# Reading a nanobody interface, mutation by mutation

The target was a carrier domain-containing protein from Helicobacter, possibly just one domain of it.

Target sequence: MEKIYKKLQDILELDVINDKDLLEDFEDWDSLSIITLITFLDKEYGIVLYTNEIKSAKTVGDLVALIQKKR

Starting nanobody sequence: QVQLQESGGGLVQAGGSLRLSCAASGGTFSDYIMGWFRQAPGKEREFVAASSKSGSRTYYADSVRGRFTISRDNAKNTVYLEMNSLKPEDTAVYYCAAIDENKVYVRATGGLGFWGQGTQVTVSS

The site was largely helical, with the target's hydrophobic Leu32 and Ile35 lying near its acidic loop residues Asp28 and Asp30. The nanobody engaged it through all three binding loops, CDR1, CDR2 and CDR3. Residues are numbered sequentially along each chain, not by an antibody scheme.

All structures and outcomes came from computational prediction, not from an assay. Each variant was built on and compared with the current lead, the best design up to that point.

## 1. Tyr59Gly + Asn102Tyr

Tyr59Gly + Asn102Tyr left the nanobody's predicted binding about the same. In CDR2, Tyr59 had hydrogen-bonded to target Lys7 and Asp10 and packed against Ile11 and Thr36, whereas glycine only grazed the surface. CDR3 position 102 stayed peripheral. New contacts, including a salt bridge from binder Asp62 to target Lys7, may have offset the losses. Neither mutation was kept.

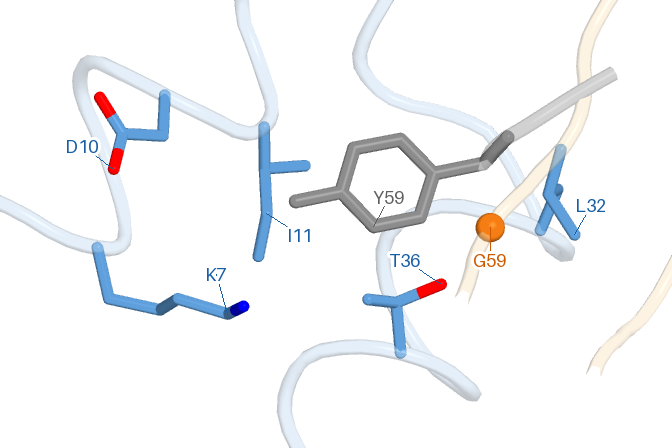
Tyr59Gly is shown near target Lys7, Asp10, Ile11 and Thr36, with the old side chain in gray, the new residue in orange and target residues in blue. The close-ups each come from a single predicted structure, whose polar contacts are dashed; only those that persist from model to model count as bonds in the text.

## 2. Glu101Gln

Once Glu101Gln was introduced, the nanobody became a weaker predicted binder. Glu101 in CDR3 had hydrogen-bonded to target Ser31, rested against it and made a backbone hydrogen bond with Thr51. Glutamine is similar in size but uncharged. No reliable pose emerged to show why that mattered, and glutamate stayed.

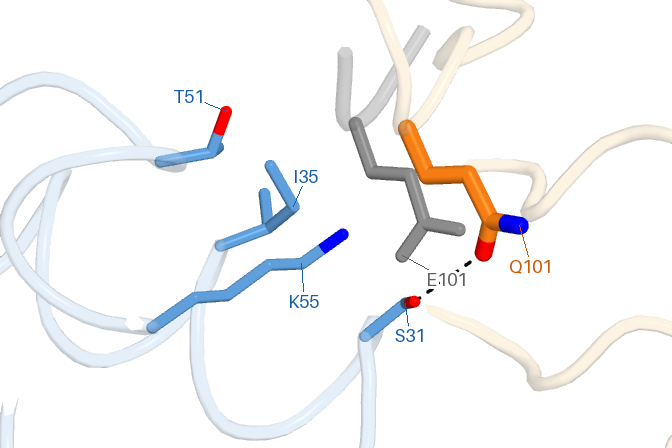
Glu101Gln is shown with target Ser31, Ile35, Thr51 and Lys55.

## 3. Tyr59Leu

Applied to the current lead, Tyr59Leu was roughly neutral for modelled binding. Leucine gave up tyrosine's hydrogen bonds but nestled against target Ile11, Leu32 and Thr36, while binder Arg57 gained a hydrogen bond to the Ile11 backbone. These contacts apparently made up the difference, but the mutation was not adopted.

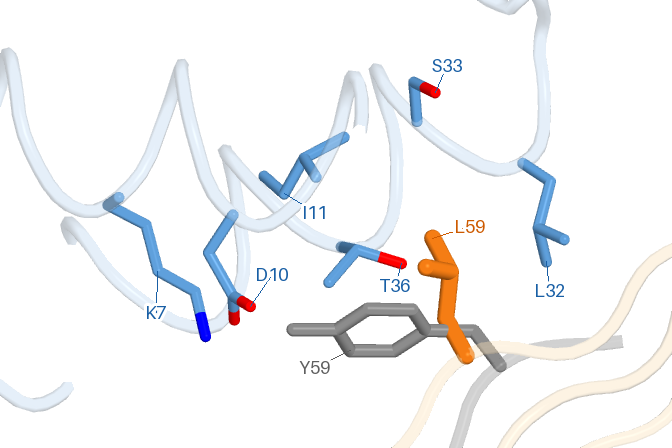
Tyr59Leu is shown with target Lys7, Asp10, Ile11, Leu32 and Thr36.

## 4. Ala50Pro + Glu101Asn

The computed interface for Ala50Pro + Glu101Asn was worse than the current lead's. No dependable pose was found. Proline might have distorted the CDR2 backbone where Ala50 brushed target Leu32, or the shorter asparagine might have fallen short of target Ser31. The pair was dropped without separating these possibilities.

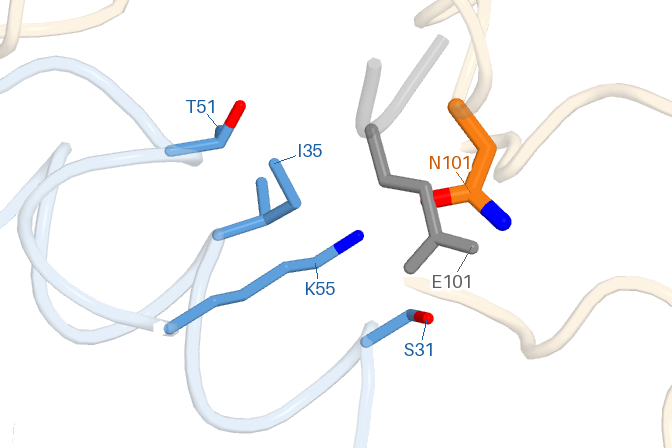
Glu101Asn is overlaid on the earlier design's pose, near target Ser31, Ile35 and Thr51.

## 5. Thr58Gly

The Thr58Gly variant kept about the same predicted interaction strength as the current lead. Both residues at this CDR2 position merely skimmed target Leu32, suggesting that the side chain contributed little. Extra packing elsewhere, including binder Ile33 against target Ile35, brought no clear benefit, and threonine remained.

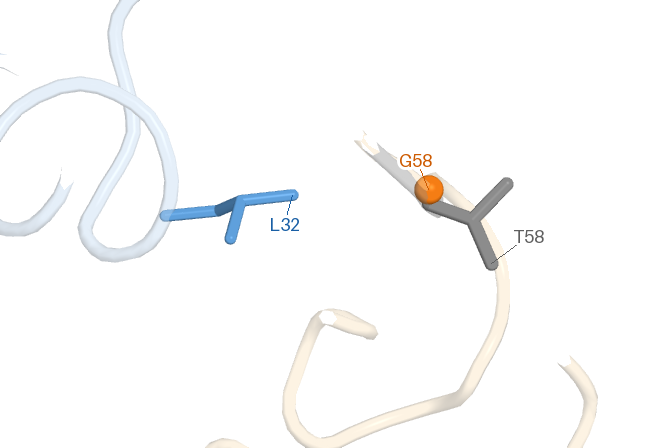
Thr58Gly is shown beside target Leu32.

## 6. Ser54Asp + Leu112Val

Ser54Asp + Leu112Val made little difference to expected binding. Ser54 in CDR2 had no consistent target contact, and Leu112 in CDR3 only brushed target Thr39, so there may have been little to lose. The variant could not be placed reliably, and it was set aside.

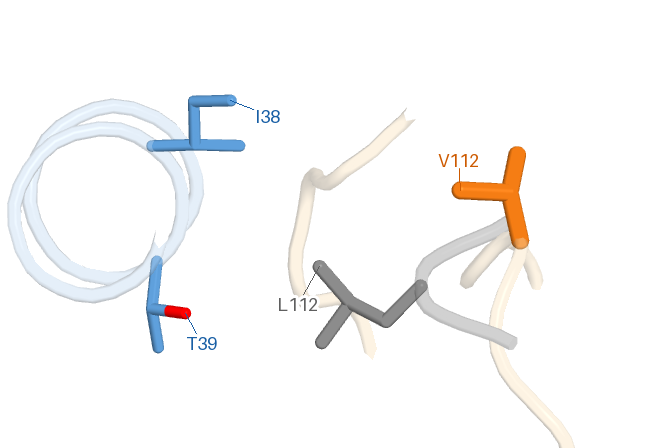
Leu112Val is overlaid on the earlier design's pose, near target Ile38 and Thr39.

## 7. Glu101Arg + Tyr105Lys

With Glu101Arg + Tyr105Lys in place, the nanobody was predicted to bind more weakly. Arginine reversed the charge beside target Ser31, and lysine replaced a CDR3 ring that had lain against target Val48 and Tyr50. Either change could have hurt, but the pose was too uncertain to tell. The starting design remained the current lead.

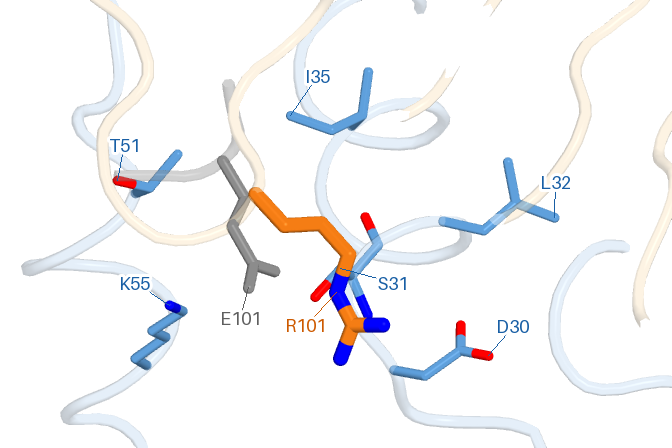
Glu101Arg is overlaid on the earlier design's pose, near target Asp30, Ser31, Thr51 and Lys55.

## 8. Ser52Asn + Val106Tyr

Applied to the current lead, Ser52Asn + Val106Tyr favored predicted binding. In CDR2, Asn52 packed against target Leu32, which serine had hardly reached. In CDR3, Tyr106 met target Asp42, where valine had lacked a stable partner. Both larger side chains plausibly filled gaps, though neither was tested alone. The pair was carried forward.

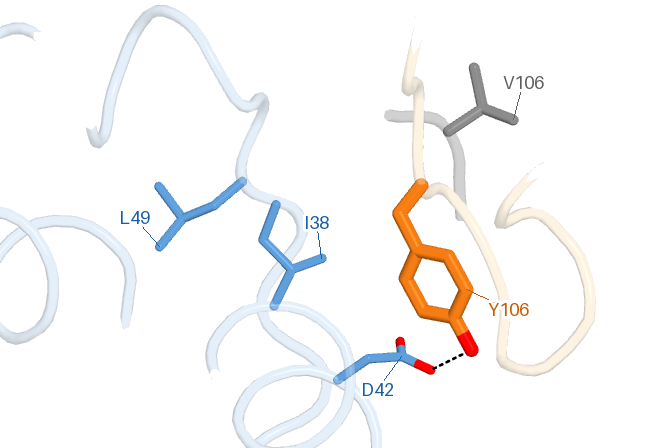
Val106Tyr is shown with target Ile38, Asp42 and Leu49.

## 9. Arg57Val + Tyr105Arg

The modelled interface for Arg57Val + Tyr105Arg was far worse than the current lead's. Arg57 in CDR2 had formed salt bridges with target Asp28 and Asp30 while leaning on Leu32, a role that short, uncharged valine cannot fill. The binder also lost the Tyr105 ring that had met target Tyr50. Lost charge pairing is a plausible cause, but with two mutations and no trustworthy pose it remains an inference. Both were discarded.

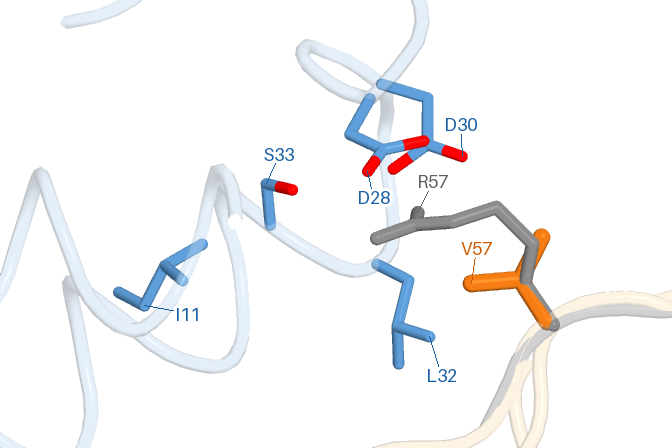
Arg57Val is overlaid on the earlier design's pose, near target Asp28, Asp30 and Leu32.

## 10. Val104Asn + Leu112Tyr

The Val104Asn + Leu112Tyr variant gained greatly in predicted strength over the current lead. Both CDR3 positions changed partners: 104 moved from target Ile35 to Tyr50, and 112 from target Thr39 to Ile35. Binder Gly110 gained backbone hydrogen bonds to target Thr39 and Asp42, and framework Glu44 replaced Glu46 in a salt bridge with target Lys43.

One reading is that the loop settled better with a broad ring covering Ile35 and a polar residue nearer the edge. The credit belonged to the pair, which joined the current lead.

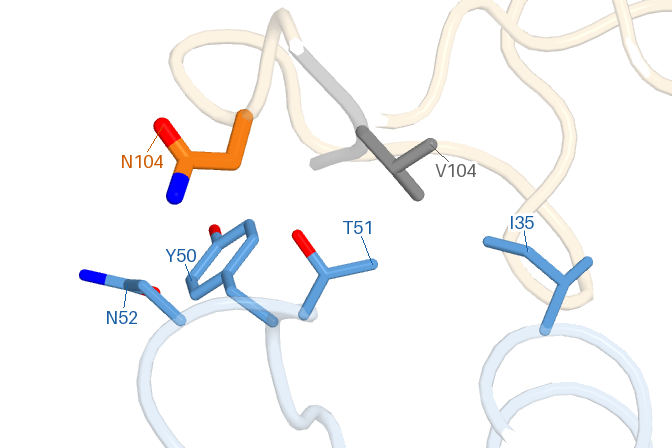
Val104Asn is shown with target Ile35, Tyr50, Thr51 and Asn52.

## 11. Glu101Pro

Glu101Pro made the nanobody bind better in the prediction. Proline still rested against target Ser31 but gave up the hydrogen bonds to Ser31 and Thr51, and binder Arg57 lost its packing against target Asp30. The contacts therefore did not explain the gain. Proline's ring restricts the backbone and may have held CDR3 in a suitable shape, which glutamine, asparagine and arginine could not do in the same way. Pro101 was kept.

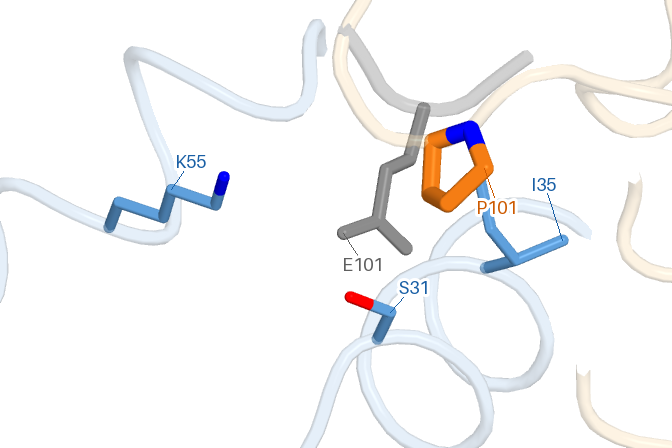
Glu101Pro is shown with target Ser31, Ile35 and Lys55.

## 12. Ala50Thr + Tyr59Arg

Once Ala50Thr + Tyr59Arg was introduced, the nanobody became a much weaker predicted binder. Earlier variants had tolerated losing Tyr59's hydrogen bonds, so that loss alone seemed an unlikely cause. Arginine may have been repelled by target Lys7, or threonine may have crowded the space near target Leu32. No reliable pose settled the matter, and the pair was dropped.

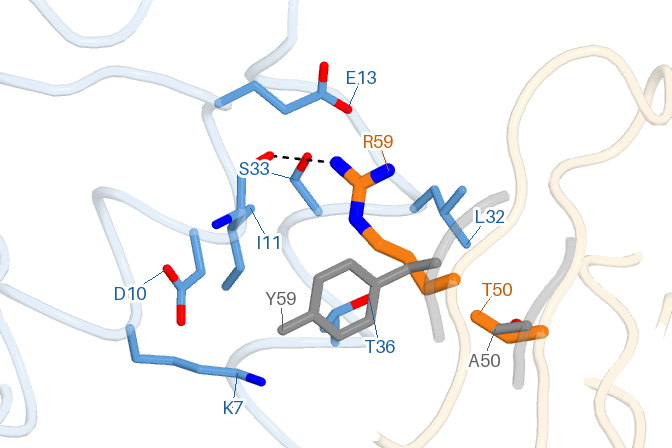
Ala50Thr + Tyr59Arg is shown with target Lys7, Asp10, Ile11, Leu32 and Thr36.

## 13. Gly110Pro

Applied to the current lead, Gly110Pro strongly disfavored computed binding. This CDR3 position traded its backbone hydrogen bonds to target Thr39 and Asp42 for contact with Val48, and framework Phe47 lost its packing against Thr39. Proline has no backbone NH to donate and cannot adopt many of glycine's conformations, either of which could explain the damage. Glycine stayed.

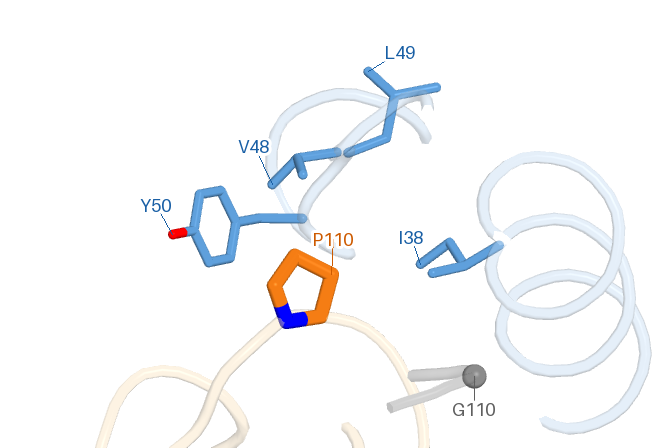
Gly110Pro is shown near target Ile38, Val48, Leu49 and Tyr50, with the old binder superimposed on the new pose.

## 14. Pro101Val

The predicted interface for Pro101Val was much poorer than the current lead's. Valine is close to proline in size and might have offered target Ser31 a similar nonpolar surface, yet the variant found no convincing pose. This suggested that the ring's backbone constraint mattered, and proline was retained.

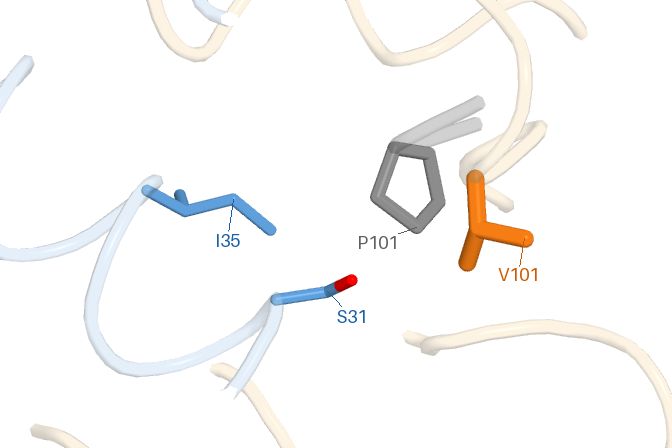
Pro101Val is shown with target Ser31 and Ile35.

## 15. Pro101Leu

The Pro101Leu variant lost a great deal of modelled strength against the current lead. Leucine reached target Ile35 and Thr51 as well as Ser31, but binder Phe47 no longer packed against target Thr39. The added local contact may have come at the expense of loop shape and overall fit. The mutation was discarded.

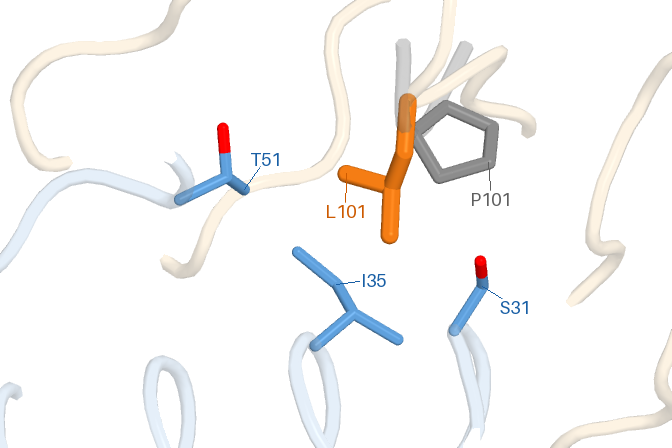
Pro101Leu is shown with target Ser31, Ile35 and Thr51.

## 16. Ile33Leu + Gly110His

Ile33Leu + Gly110His made predicted binding far worse. Ile33 in CDR1 had fitted against target Ser31, Leu32 and Ile35, and leucine's different branching may have spoiled that fit. Alternatively, histidine may have been too bulky where Gly110 approached target Thr39 and Asp42. The pose was uncertain, and neither mutation was kept.

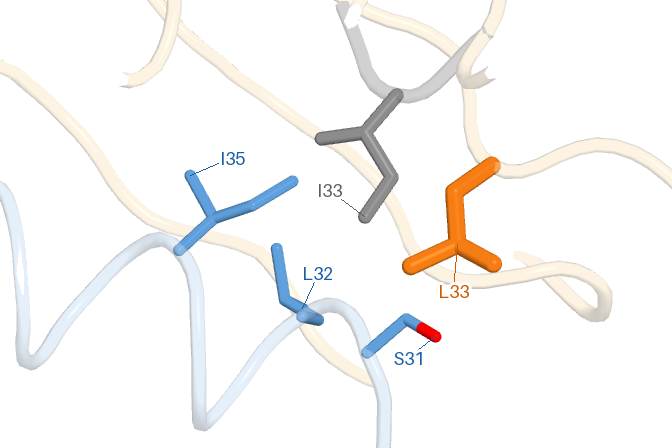
Ile33Leu is shown with target Ser31, Leu32 and Ile35.

## The final design and what this target wants

The best design was variant 11, carrying Ser52Asn + Glu101Pro + Val104Asn + Val106Tyr + Leu112Tyr. It was predicted to bind far better than the start, with moderate confidence in its interface.

Final sequence: QVQLQESGGGLVQAGGSLRLSCAASGGTFSDYIMGWFRQAPGKEREFVAASNKSGSRTYYADSVRGRFTISRDNAKNTVYLEMNSLKPEDTAVYYCAAIDPNKNYYRATGGYGFWGQGTQVTVSS

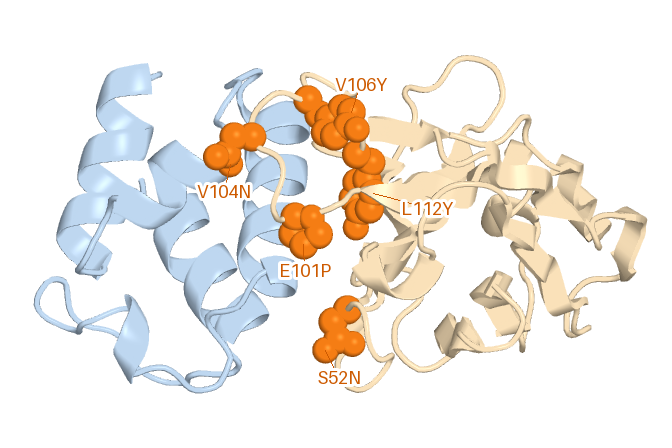
The final complex is shown with the target in pale blue, the binder in pale orange and the side chains that differ from the start as orange spheres.

The predictions favored covering the target's Ser31, Leu32 and Ile35 with mostly nonpolar side chains: binder Ile33, Ile99, Pro101 and Tyr112, joined by Asn52. The clearest single preference was proline at 101. Asn52 with Tyr106, and Asn104 with Tyr112, were supported only as pairs. In the final model, Asn104 hydrogen-bonded to target Thr51, while Tyr106 was no longer among the main contacts.

Around that core, the models favored a positive Arg57 facing target Asp28 and Asp30, and glycine at 110 for backbone hydrogen bonds to target Thr39 and Asp42. The framework also took part, with Phe37 and Phe47 against target Thr39, and Glu44 and Arg65 paired with target Lys43 and Asp10, respectively. Binder position 59 accepted tyrosine or leucine in the starting design.

The predictions argued against glutamine, valine or leucine at binder position 101 and proline at 110. On the less direct evidence of paired mutations, they also discouraged removing Arg57, replacing Ala50 or Ile33, adding bulk at 110, and placing a positive charge at 59, 101 or 105.